A tryptophan, set in a helix among leucines and a methionine, is the most distinctive residue of this site on a HAD-IB family hydrolase from a Clostridiales bacterium. Facing it is a 63-residue minibinder with three helices and an aspartate-rich loop after the first.

Target: MKRKLALFDFDDTMIKGDSIATLVRQFVKQGHMSLPYLMKTLWATLQWKRGKVPVEVAKSMSLSPLNKMGQEQVEQYCKAFVKDHLVPNLYQDAVDKMKAHHEAGDLVLLVSASPYVYLQHLKDALPVDDILATQSNQAHLVTLNVVREDKNRQIKAWLNARGIEADWEASSAYGDSANDLPMLGMVGKPHLVNPKPKTRELGKGIPVLHWK

Starting binder: KKKFTKESAEKFAREILKKVGFDDDDDDDDDLFSFVLLALEVFEERGEEDLFEEFYEKVEKDV

Predicted starting complex, target first:
């Protein structure tokens, strides 16, 4: 039996801003990341933009303070981070839309380039059926970066592993950026949320929502 | 010593990103700008002018 999906990007779609940048700010503020290391992380991020460093390296450096914590401490830290710094900043319009899909019986998925290690704890606050996000190992090194067409592959793999057949034409998707265009192209009811002019042009014809 | 304030941090972030091919309309580049600006503001708030100078010189040599 076919299921309707509701696919949501997280950063700049469900929430204003970039959650991994917010995490790094908290690491520095709390003394978990030194300023010299912040500079190294920044350098790696710039080198990623210049094509000299893989994005996995830069993201792994952003997560590295977690390596000095035990597994239970990482869980507690990430739960607190989500509760204190992500949940209060969720767009109410986004939460309402997600709840409407949930109440309609749609399968609700967050599909995000942000790290699963903290993002998974949004299940405590949002009616999501699952979260498909950038993966890391126990050393907090990024092993799978979930962007662009990788989002599509992860969604299909998730469905296949569960024996679920999607009603793509009746399914909905929400994203804000060019990274989301492949995911938006999977469904019959795509939406651009608060898109920038270039993304609006690239996604010409896709309905635009203004969430706050 | 270089004069580094919050207002100059935003200017320096834009200069750095322009040197590495920043696109104002690219969402990935906007996230990068926010991250660079965050880092520079932290350096300013903590008075770490030597680290800022080291970073800026590193960028200038690389481009």
């Amino acid at each position: 039996m076919k299921r309707k999906l509701a696919l949501f990007d997280f950063d700049d779609t469900m929430i204003k801003g970039d959650s991994i940048a917010t995490l790094v700010r908290q690491f520095v503020k709390q003394g978990h990341m030194s300023l010299p290391y912040l500079m190294k992380t920044l350098w790696a991020t710039l080198q990623w933009k210049r094509g000299k460093v893989p994005v996995e390296v830069a993201k792994s450096m952003s997560l590295s303070p977690l390596n000095k914590m035990g597994q239970e401490q990482v869980e507690q830290y990430c739960k607190a981070f989500v509760k204190d710094h992500l949940v209060p900043n969720l767009y109410q319009d986004a939460v309402d839309k997600m709840k409407a899909h949930h109440e309609a019986g749609d399968l609700v998925l967050l599909v995000s380039a942000s790290p699963y290690v903290y993002l998974q704890h949004l299940k405590d606050a949002l009616p999501v059926d699952d979260i498909l996000a950038t993966q890391s190992n126990q050393a907090h090194l990024v092993t799978l970066n979930v962007v662009r067409e990788d989002k599509n592959r992860q969604i299909k793999a998730w469905l296949n592993a569960r024996g679920i057949e999607a009603d793509w034409e009746a399914s909905s998707a929400y994203g804000d950026s060019a990274n989301d265009l492949p995911m938006l192209g999977m469904v019959g009811k795509p939406h651009l949320v608060n898109p920038k002019p270039k993304t609006r042009e690239l996604g010409k014809g896709i309905p635009v929502l203004h969430w706050k | 010593k270089k004069k580094f304030t919050k207002e100059s941090a935003e200017k320096f972030a834009r200069e750095i990103l322009k040197k590495v091919g920043f696109d104002d309309d690219d969402d990935d580049d906007d996230d990068l700008f926010s991250f660079v600006l965050l880092a520079l503001e932290v350096f300013e708030e903590r008075g770490e002018e030597d680290l800022f100078e080291e970073f800026y010189e590193k960028v200038e040599k690389d481009v």

All structures and binding outcomes here are computer predictions, with nothing measured in the lab. Each variant is built on, and compared with, the best design so far, called the working design.

## Loop position 26

Q: Glutamate in place of the binder's Asp26: keep or toss?

A: Toss; predicted binding worsens. Asp26 only grazes the target's Lys198. Glutamate carries the same charge on a longer side chain, but the variant has no reliable pose, so contacts cannot explain the loss.

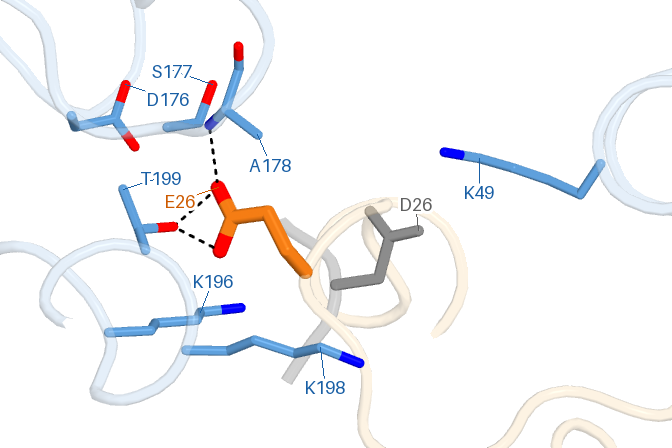
Glutamate in place of Asp26 near the target's Lys196 and Lys198, with the old side chain gray, the new one orange and target residues blue. Here and below, any dashes link polar atoms that lie close in one sampled model; a bond that most other predictions lack is treated as absent in the text.

## Position 62

Q: Is the binder predicted to bind more tightly with alanine in place of Asp62?

A: No; predicted binding is weaker. At the end of helix 3, Asp62 rests on the target's Trp43 and forms salt bridges with Arg50 and Lys52. Alanine cannot pair with those charges, which may matter in this particular design, though no dependable pose emerges to confirm it.

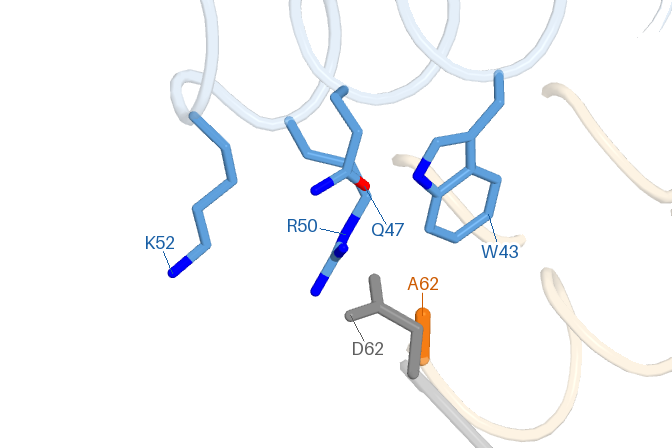
Alanine in place of Asp62, with the target's Trp43, Arg50 and Lys52.

## Position 46

Q: Would isoleucine in place of the binder's Arg46 help or hurt?

A: Hurt, according to the prediction. Arg46, in helix 2, lies against the target's Leu35. Isoleucine looks like a natural partner for leucine but may lack the reach; the variant's placement is too uncertain to tell.

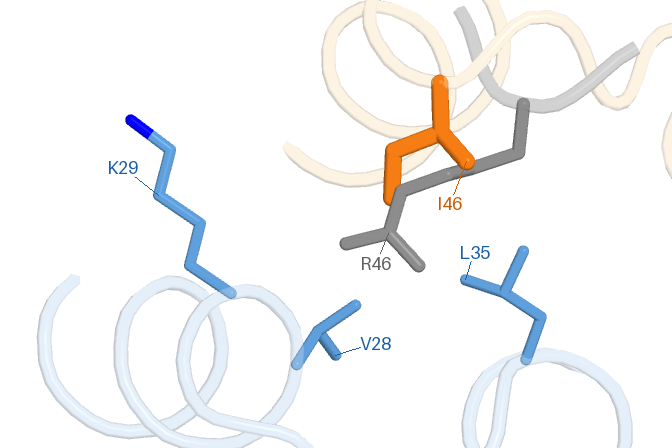
Isoleucine in place of Arg46, near the target's Val28 and Leu35.

## Positions 32, 38, 39 and 51

Q: Tyrosine in place of the binder's Leu32, valine in place of Leu38, glutamate in place of Ala39 and valine in place of Leu51: keep or toss?

A: Toss; computed binding falls. In helix 2, Leu32 meets the target's Thr45, Leu46 and Lys49, Leu38 meets its Val24 and Arg25, and Ala39 meets its Leu38. Leu51, in helix 3, brushes the target's Leu35 and Met39. A charge at 39 could sit badly against leucine, but the variant has no trustworthy pose and no single replacement can be blamed.

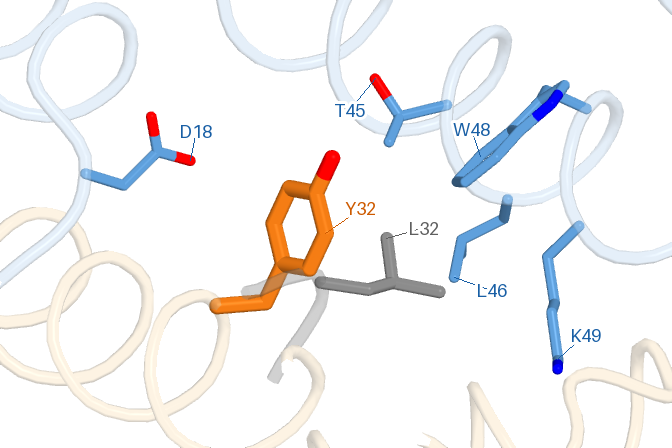
Tyrosine in place of Leu32 near the target's Thr45, Leu46 and Lys49, with the variant laid onto the earlier design's pose.

## Position 36

Q: Does methionine in place of the binder's Val36 tighten predicted binding?

A: No, it weakens it. Val36 sits in helix 2 against the target's Leu42. The longer methionine may crowd this spot, although the model cannot place the variant with confidence.

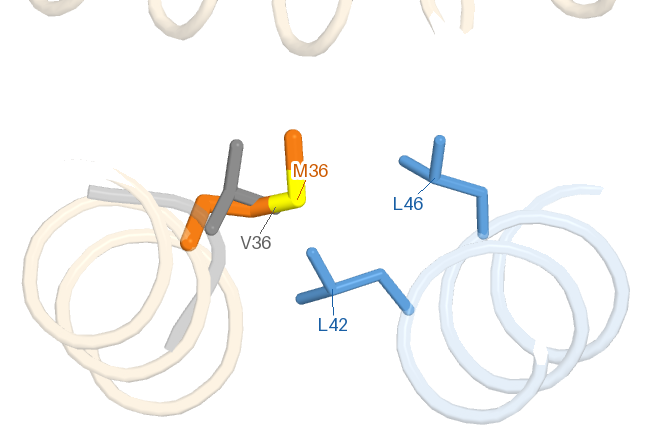
Methionine in place of Val36, beside the target's Leu42 and Leu46.

## Position 55

Q: Would tryptophan in place of the binder's Phe55 help or hurt?

A: It is predicted to hurt. From helix 3, Phe55 nestles among the target's Met39, Leu42, Trp43 and Leu46. A larger ring may not fit this hydrophobic patch, but there is no firm pose to check that against.

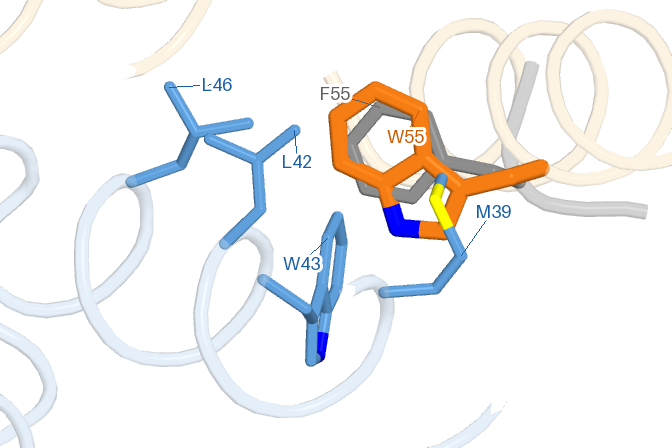
Tryptophan in place of Phe55, among the target's Met39, Leu42, Trp43 and Leu46.

## Loop position 24

Q: Proline in place of the binder's Asp24: keep or toss?

A: Keep; predicted binding improves greatly, and this becomes the working design. Both residues only skim the target's Lys196, so the action is elsewhere. The binder's Phe22 now leans on the target's Arg50, and Asp26 forms a salt bridge with Lys198. Meanwhile the binder's Asp25, Asp29 and Asp30 lose contacts with target lysines. Proline restricts the backbone and may settle the loop into a more useful shape.

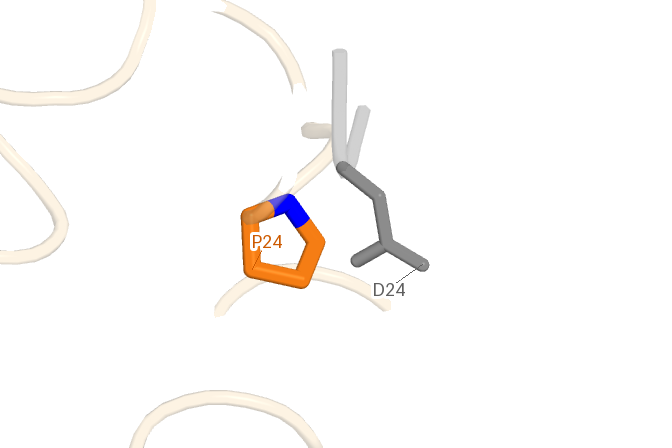
Proline in place of Asp24, with no target residue close enough to be drawn.

## Position 38

Q: Is binding predicted to be tighter with phenylalanine in place of the binder's Leu38?

A: Yes, and the replacement carries forward. In the working design, this helix 2 leucine touches the target's Ala21 and Arg25. Phenylalanine keeps Arg25 and trades Ala21 for Val28, where its broad ring plausibly covers more nonpolar surface. The binder's Asp27 also moves away from the target's like-charged Asp176 and gains a backbone hydrogen bond with Lys196.

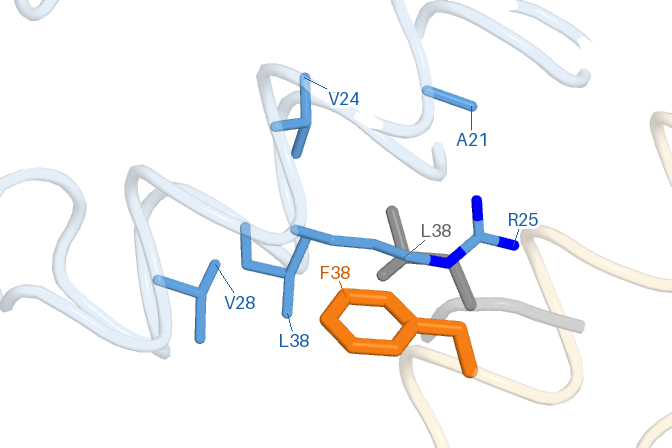
Phenylalanine in place of Leu38, with the target's Ala21, Arg25 and Val28.

## Positions 27, 38, 43 and 58

Q: Would glutamine in place of the binder's Asp27, methionine in place of Phe38, leucine in place of Phe43 and proline in place of Lys58 help or hurt?

A: Hurt, in the model, and the pose shifts. Gln27 loses the loop's hydrogen bond to the target's Lys196. Met38 gives up the target's Val28 for other neighbors, while Leu43 keeps helix 2 against its Leu35 and Met39. Pro58 drops lysine's contact with the target's Trp43 and may distort helix 3. Any of these could contribute.

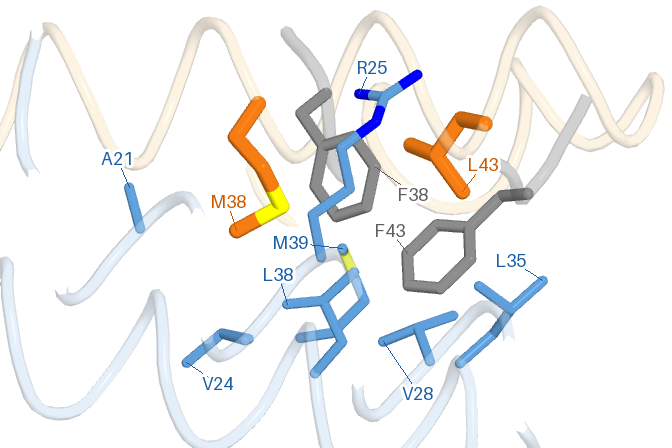
Methionine in place of Phe38 and leucine in place of Phe43, near the target's Arg25, Val28, Leu35 and Met39.

## Position 31

Q: Glutamine in place of the binder's Asp31: keep or toss?

A: Either; predicted binding hardly moves, so the working design stands. Asp31, early in helix 2, sits close to the target's like-charged Asp12. Glutamine removes that charge but makes only glancing contact with Asp12, Gly17 and Asp18. The repulsion apparently costs little.

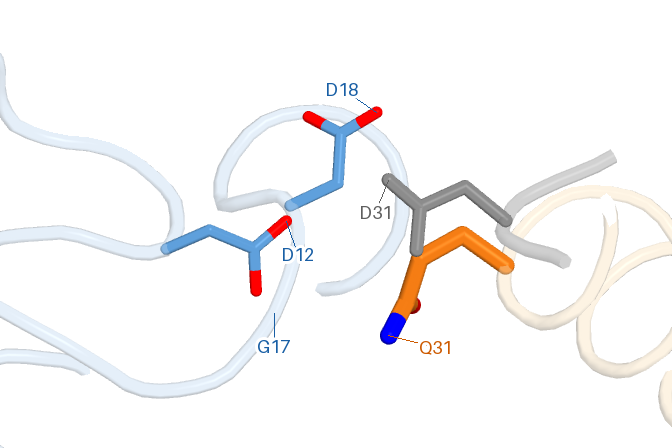
Glutamine in place of Asp31, near the target's Asp12, Gly17 and Asp18.

## Positions 20 and 42

Q: Do leucine in place of the binder's Val20 and threonine in place of Val42 give tighter predicted binding?

A: Yes, and both join the working design. In helix 1, Leu20 keeps valine's packing and backbone hydrogen bond with the target's Arg50, and also reaches its Trp43 and Leu46. In helix 2, Thr42 holds on to the target's Leu35 but loses Val28. Leucine's added hydrophobic contact is the likelier source of the gain, though neither replacement is tested alone.

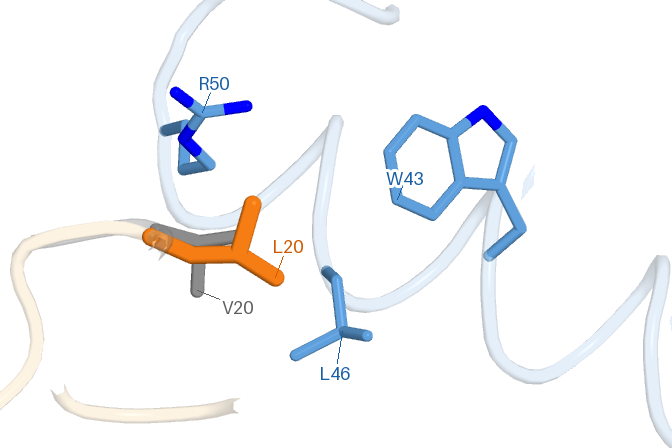
Leucine in place of Val20, with the target's Trp43, Leu46 and Arg50.

## Position 31 again

Q: Would asparagine in place of the binder's Asp31 help or hurt?

A: Neither, really, in the prediction, so it is set aside. Asparagine swaps the like-charge encounter with the target's Asp12 for a hydrogen bond and rests against Asp18. The binder's Asp28, however, loses its salt bridge to the target's Lys198, which may offset any benefit.

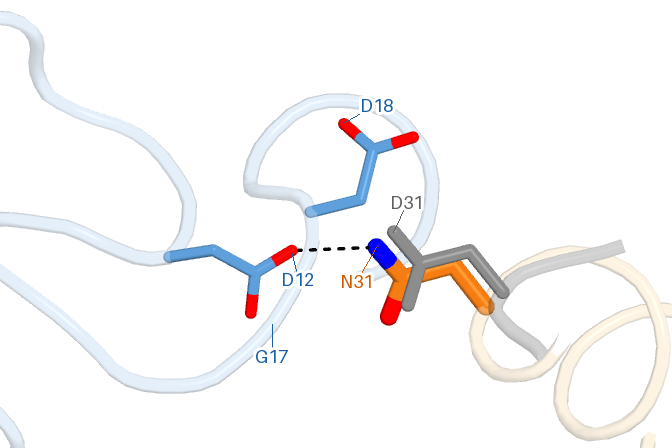
Asparagine in place of Asp31, near the target's Asp12 and Asp18.

## Positions 31, 36, 57 and 58

Q: Asparagine in place of the binder's Asp31, threonine in place of Val36, glycine in place of Glu57 and methionine in place of Lys58: keep or toss?

A: Keep all four; computed binding improves. Asn31 again hydrogen-bonds to the target's Asp12, and Thr36, similar in size to valine, stays on its Leu42. In helix 3, position 57 has no lasting target contact either way, while Met58 takes over lysine's place on the target's Trp43. An uncharged chain may suit that ring, but the contacts do not single out a cause. Since Asn31 alone changes little, the gain seems to need at least one of the others.

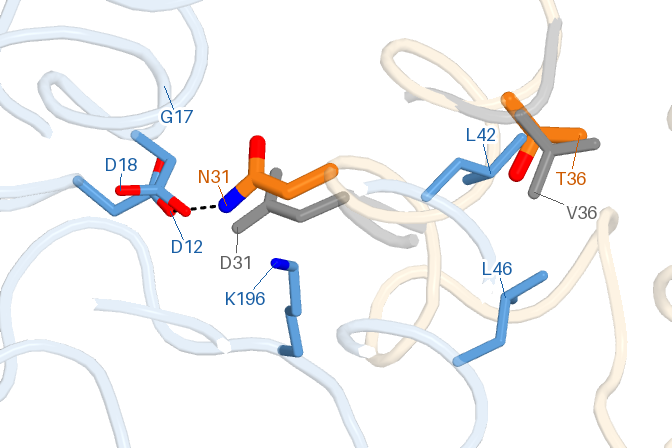
Asparagine in place of Asp31 and threonine in place of Val36, with the target's Asp12, Asp18 and Leu42.

## Position 43

Q: Is the binder expected to bind more tightly with tryptophan in place of Phe43?

A: No, predicted binding is essentially unchanged, and phenylalanine stays. Both rings reach from helix 2 to the target's Leu35 and Met39, and tryptophan adds a hydrogen bond to the Leu35 backbone. In a possible trade-off, the binder's Arg46 loses its own bond to the backbone of the target's Val28.

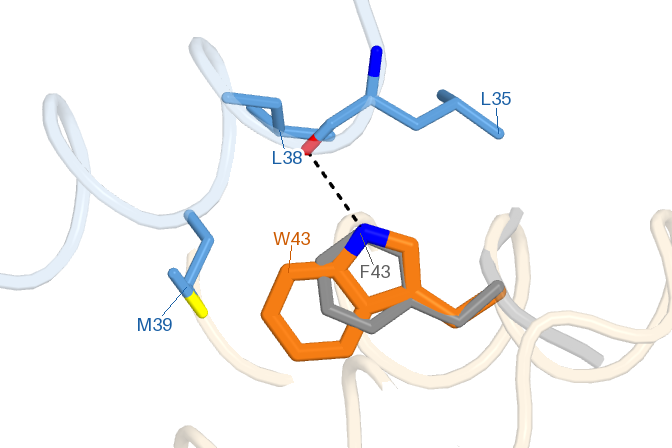
Tryptophan in place of Phe43, against the target's Leu35 and Met39.

## Positions 17, 27, 48 and 51

Q: Would tryptophan in place of the binder's Leu17, tyrosine in place of Asp27, phenylalanine in place of Glu48 and phenylalanine in place of Leu51 help or hurt?

A: Hurt badly, by the prediction. Trp17, in helix 1, makes fuller contact with the target's Leu46, and Phe48, in the second loop, stays on its Leu35. Phe51 leaves the target's Leu35 and Pro36 for Met39. Tyr27 keeps the target's Pro197 but loses Lys196, hydrogen bond included. That lost anchor and the added bulk are both suspects.

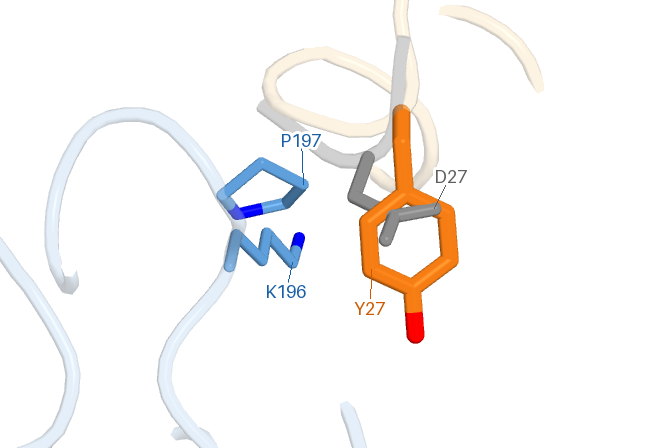
Tyrosine in place of Asp27, near the target's Lys196 and Pro197.

## Position 62 again

Q: Alanine in place of the binder's Asp62, now in the current working design: keep or toss?

A: Either; predicted binding stays about level, and aspartate remains. Alanine still touches the target's Trp43 but gives up a hydrogen bond to Gln47 and the salt bridges to Arg50 and Lys52. The same replacement hurts the starting design, so the interface may now be secure enough elsewhere to spare these bonds.

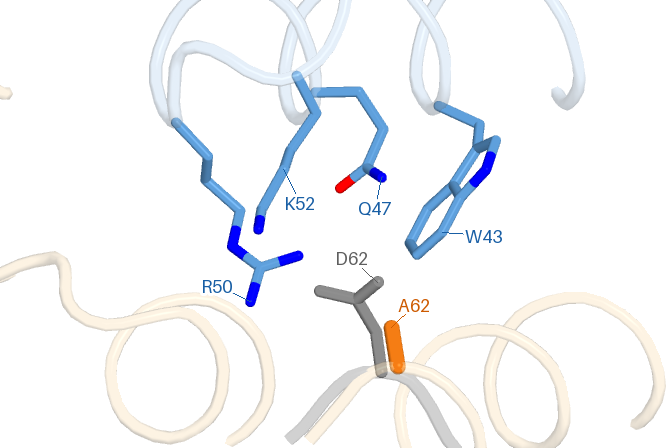
Alanine in place of Asp62, with the target's Trp43, Gln47, Arg50 and Lys52.

## Positions 27, 28, 43 and 62

Q: Does predicted binding tighten with alanine in place of the binder's Asp27, threonine in place of Asp28, alanine in place of Phe43 and tryptophan in place of Asp62?

A: No; it is far weaker. The pose shifts, and none of the new residues holds steadily to the target. The loop loses its links to the target's Lys196 and Lys198, position 43 leaves Leu35 and Met39, and position 62 leaves Trp43 and its polar partners. Removing several anchors together probably explains the drop.

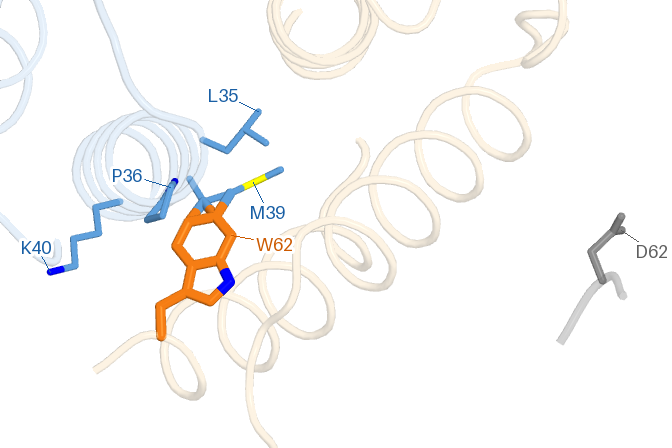
Tryptophan in place of Asp62 near the target's Pro36, Met39 and Lys40, with the old binder laid onto the new pose.

## What this target wants

The best design carries Leu20, Pro24, Asn31, Thr36, Phe38, Thr42, Gly57 and Met58. Its interface is confidently modelled, and its predicted binding is far better than the starting binder's.

Final binder: KKKFTKESAEKFAREILKKLGFDPDDDDDDNLFSFTLFALETFEERGEEDLFEEFYGMVEKDV

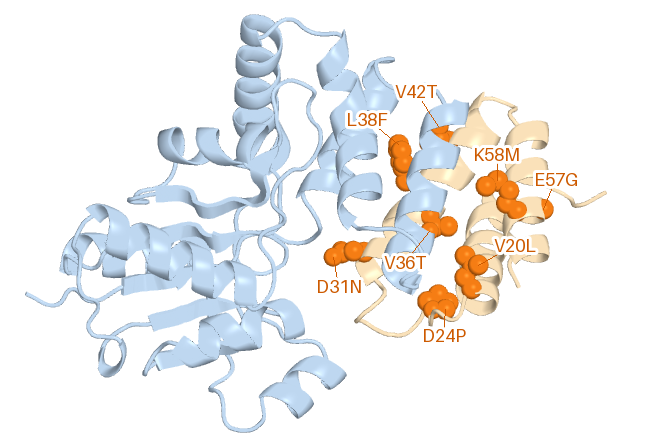
The whole final complex, with the target pale blue, the binder pale orange and side chains that differ from the start as orange spheres.

The predictions favor well-fitted hydrophobic cover for the target's helix running from Leu35 to Arg50. The binder's Leu20, Phe55 and Met58 gather around the target's Trp43, with Phe22 and Leu32 on its Leu46, Phe35 on its Leu42, and an aromatic ring at 43 on its Leu35 and Met39. On the neighboring target helix, Arg25 and Val28 suit phenylalanine at binder position 38.

In the binder's loop, the predictions favor proline at 24, the largest single gain, and aspartates at 26 to 28 facing the target's Lys196 and Lys198. Position 31 accepts aspartate or an amide, and the salt bridges at 62 appear dispensable in the improved design.

They disfavor removing several anchors or adding several large rings at once. On the evidence of the starting design alone, they also argue against glutamate at binder position 26, methionine at 36, isoleucine at 46 and tryptophan at 55.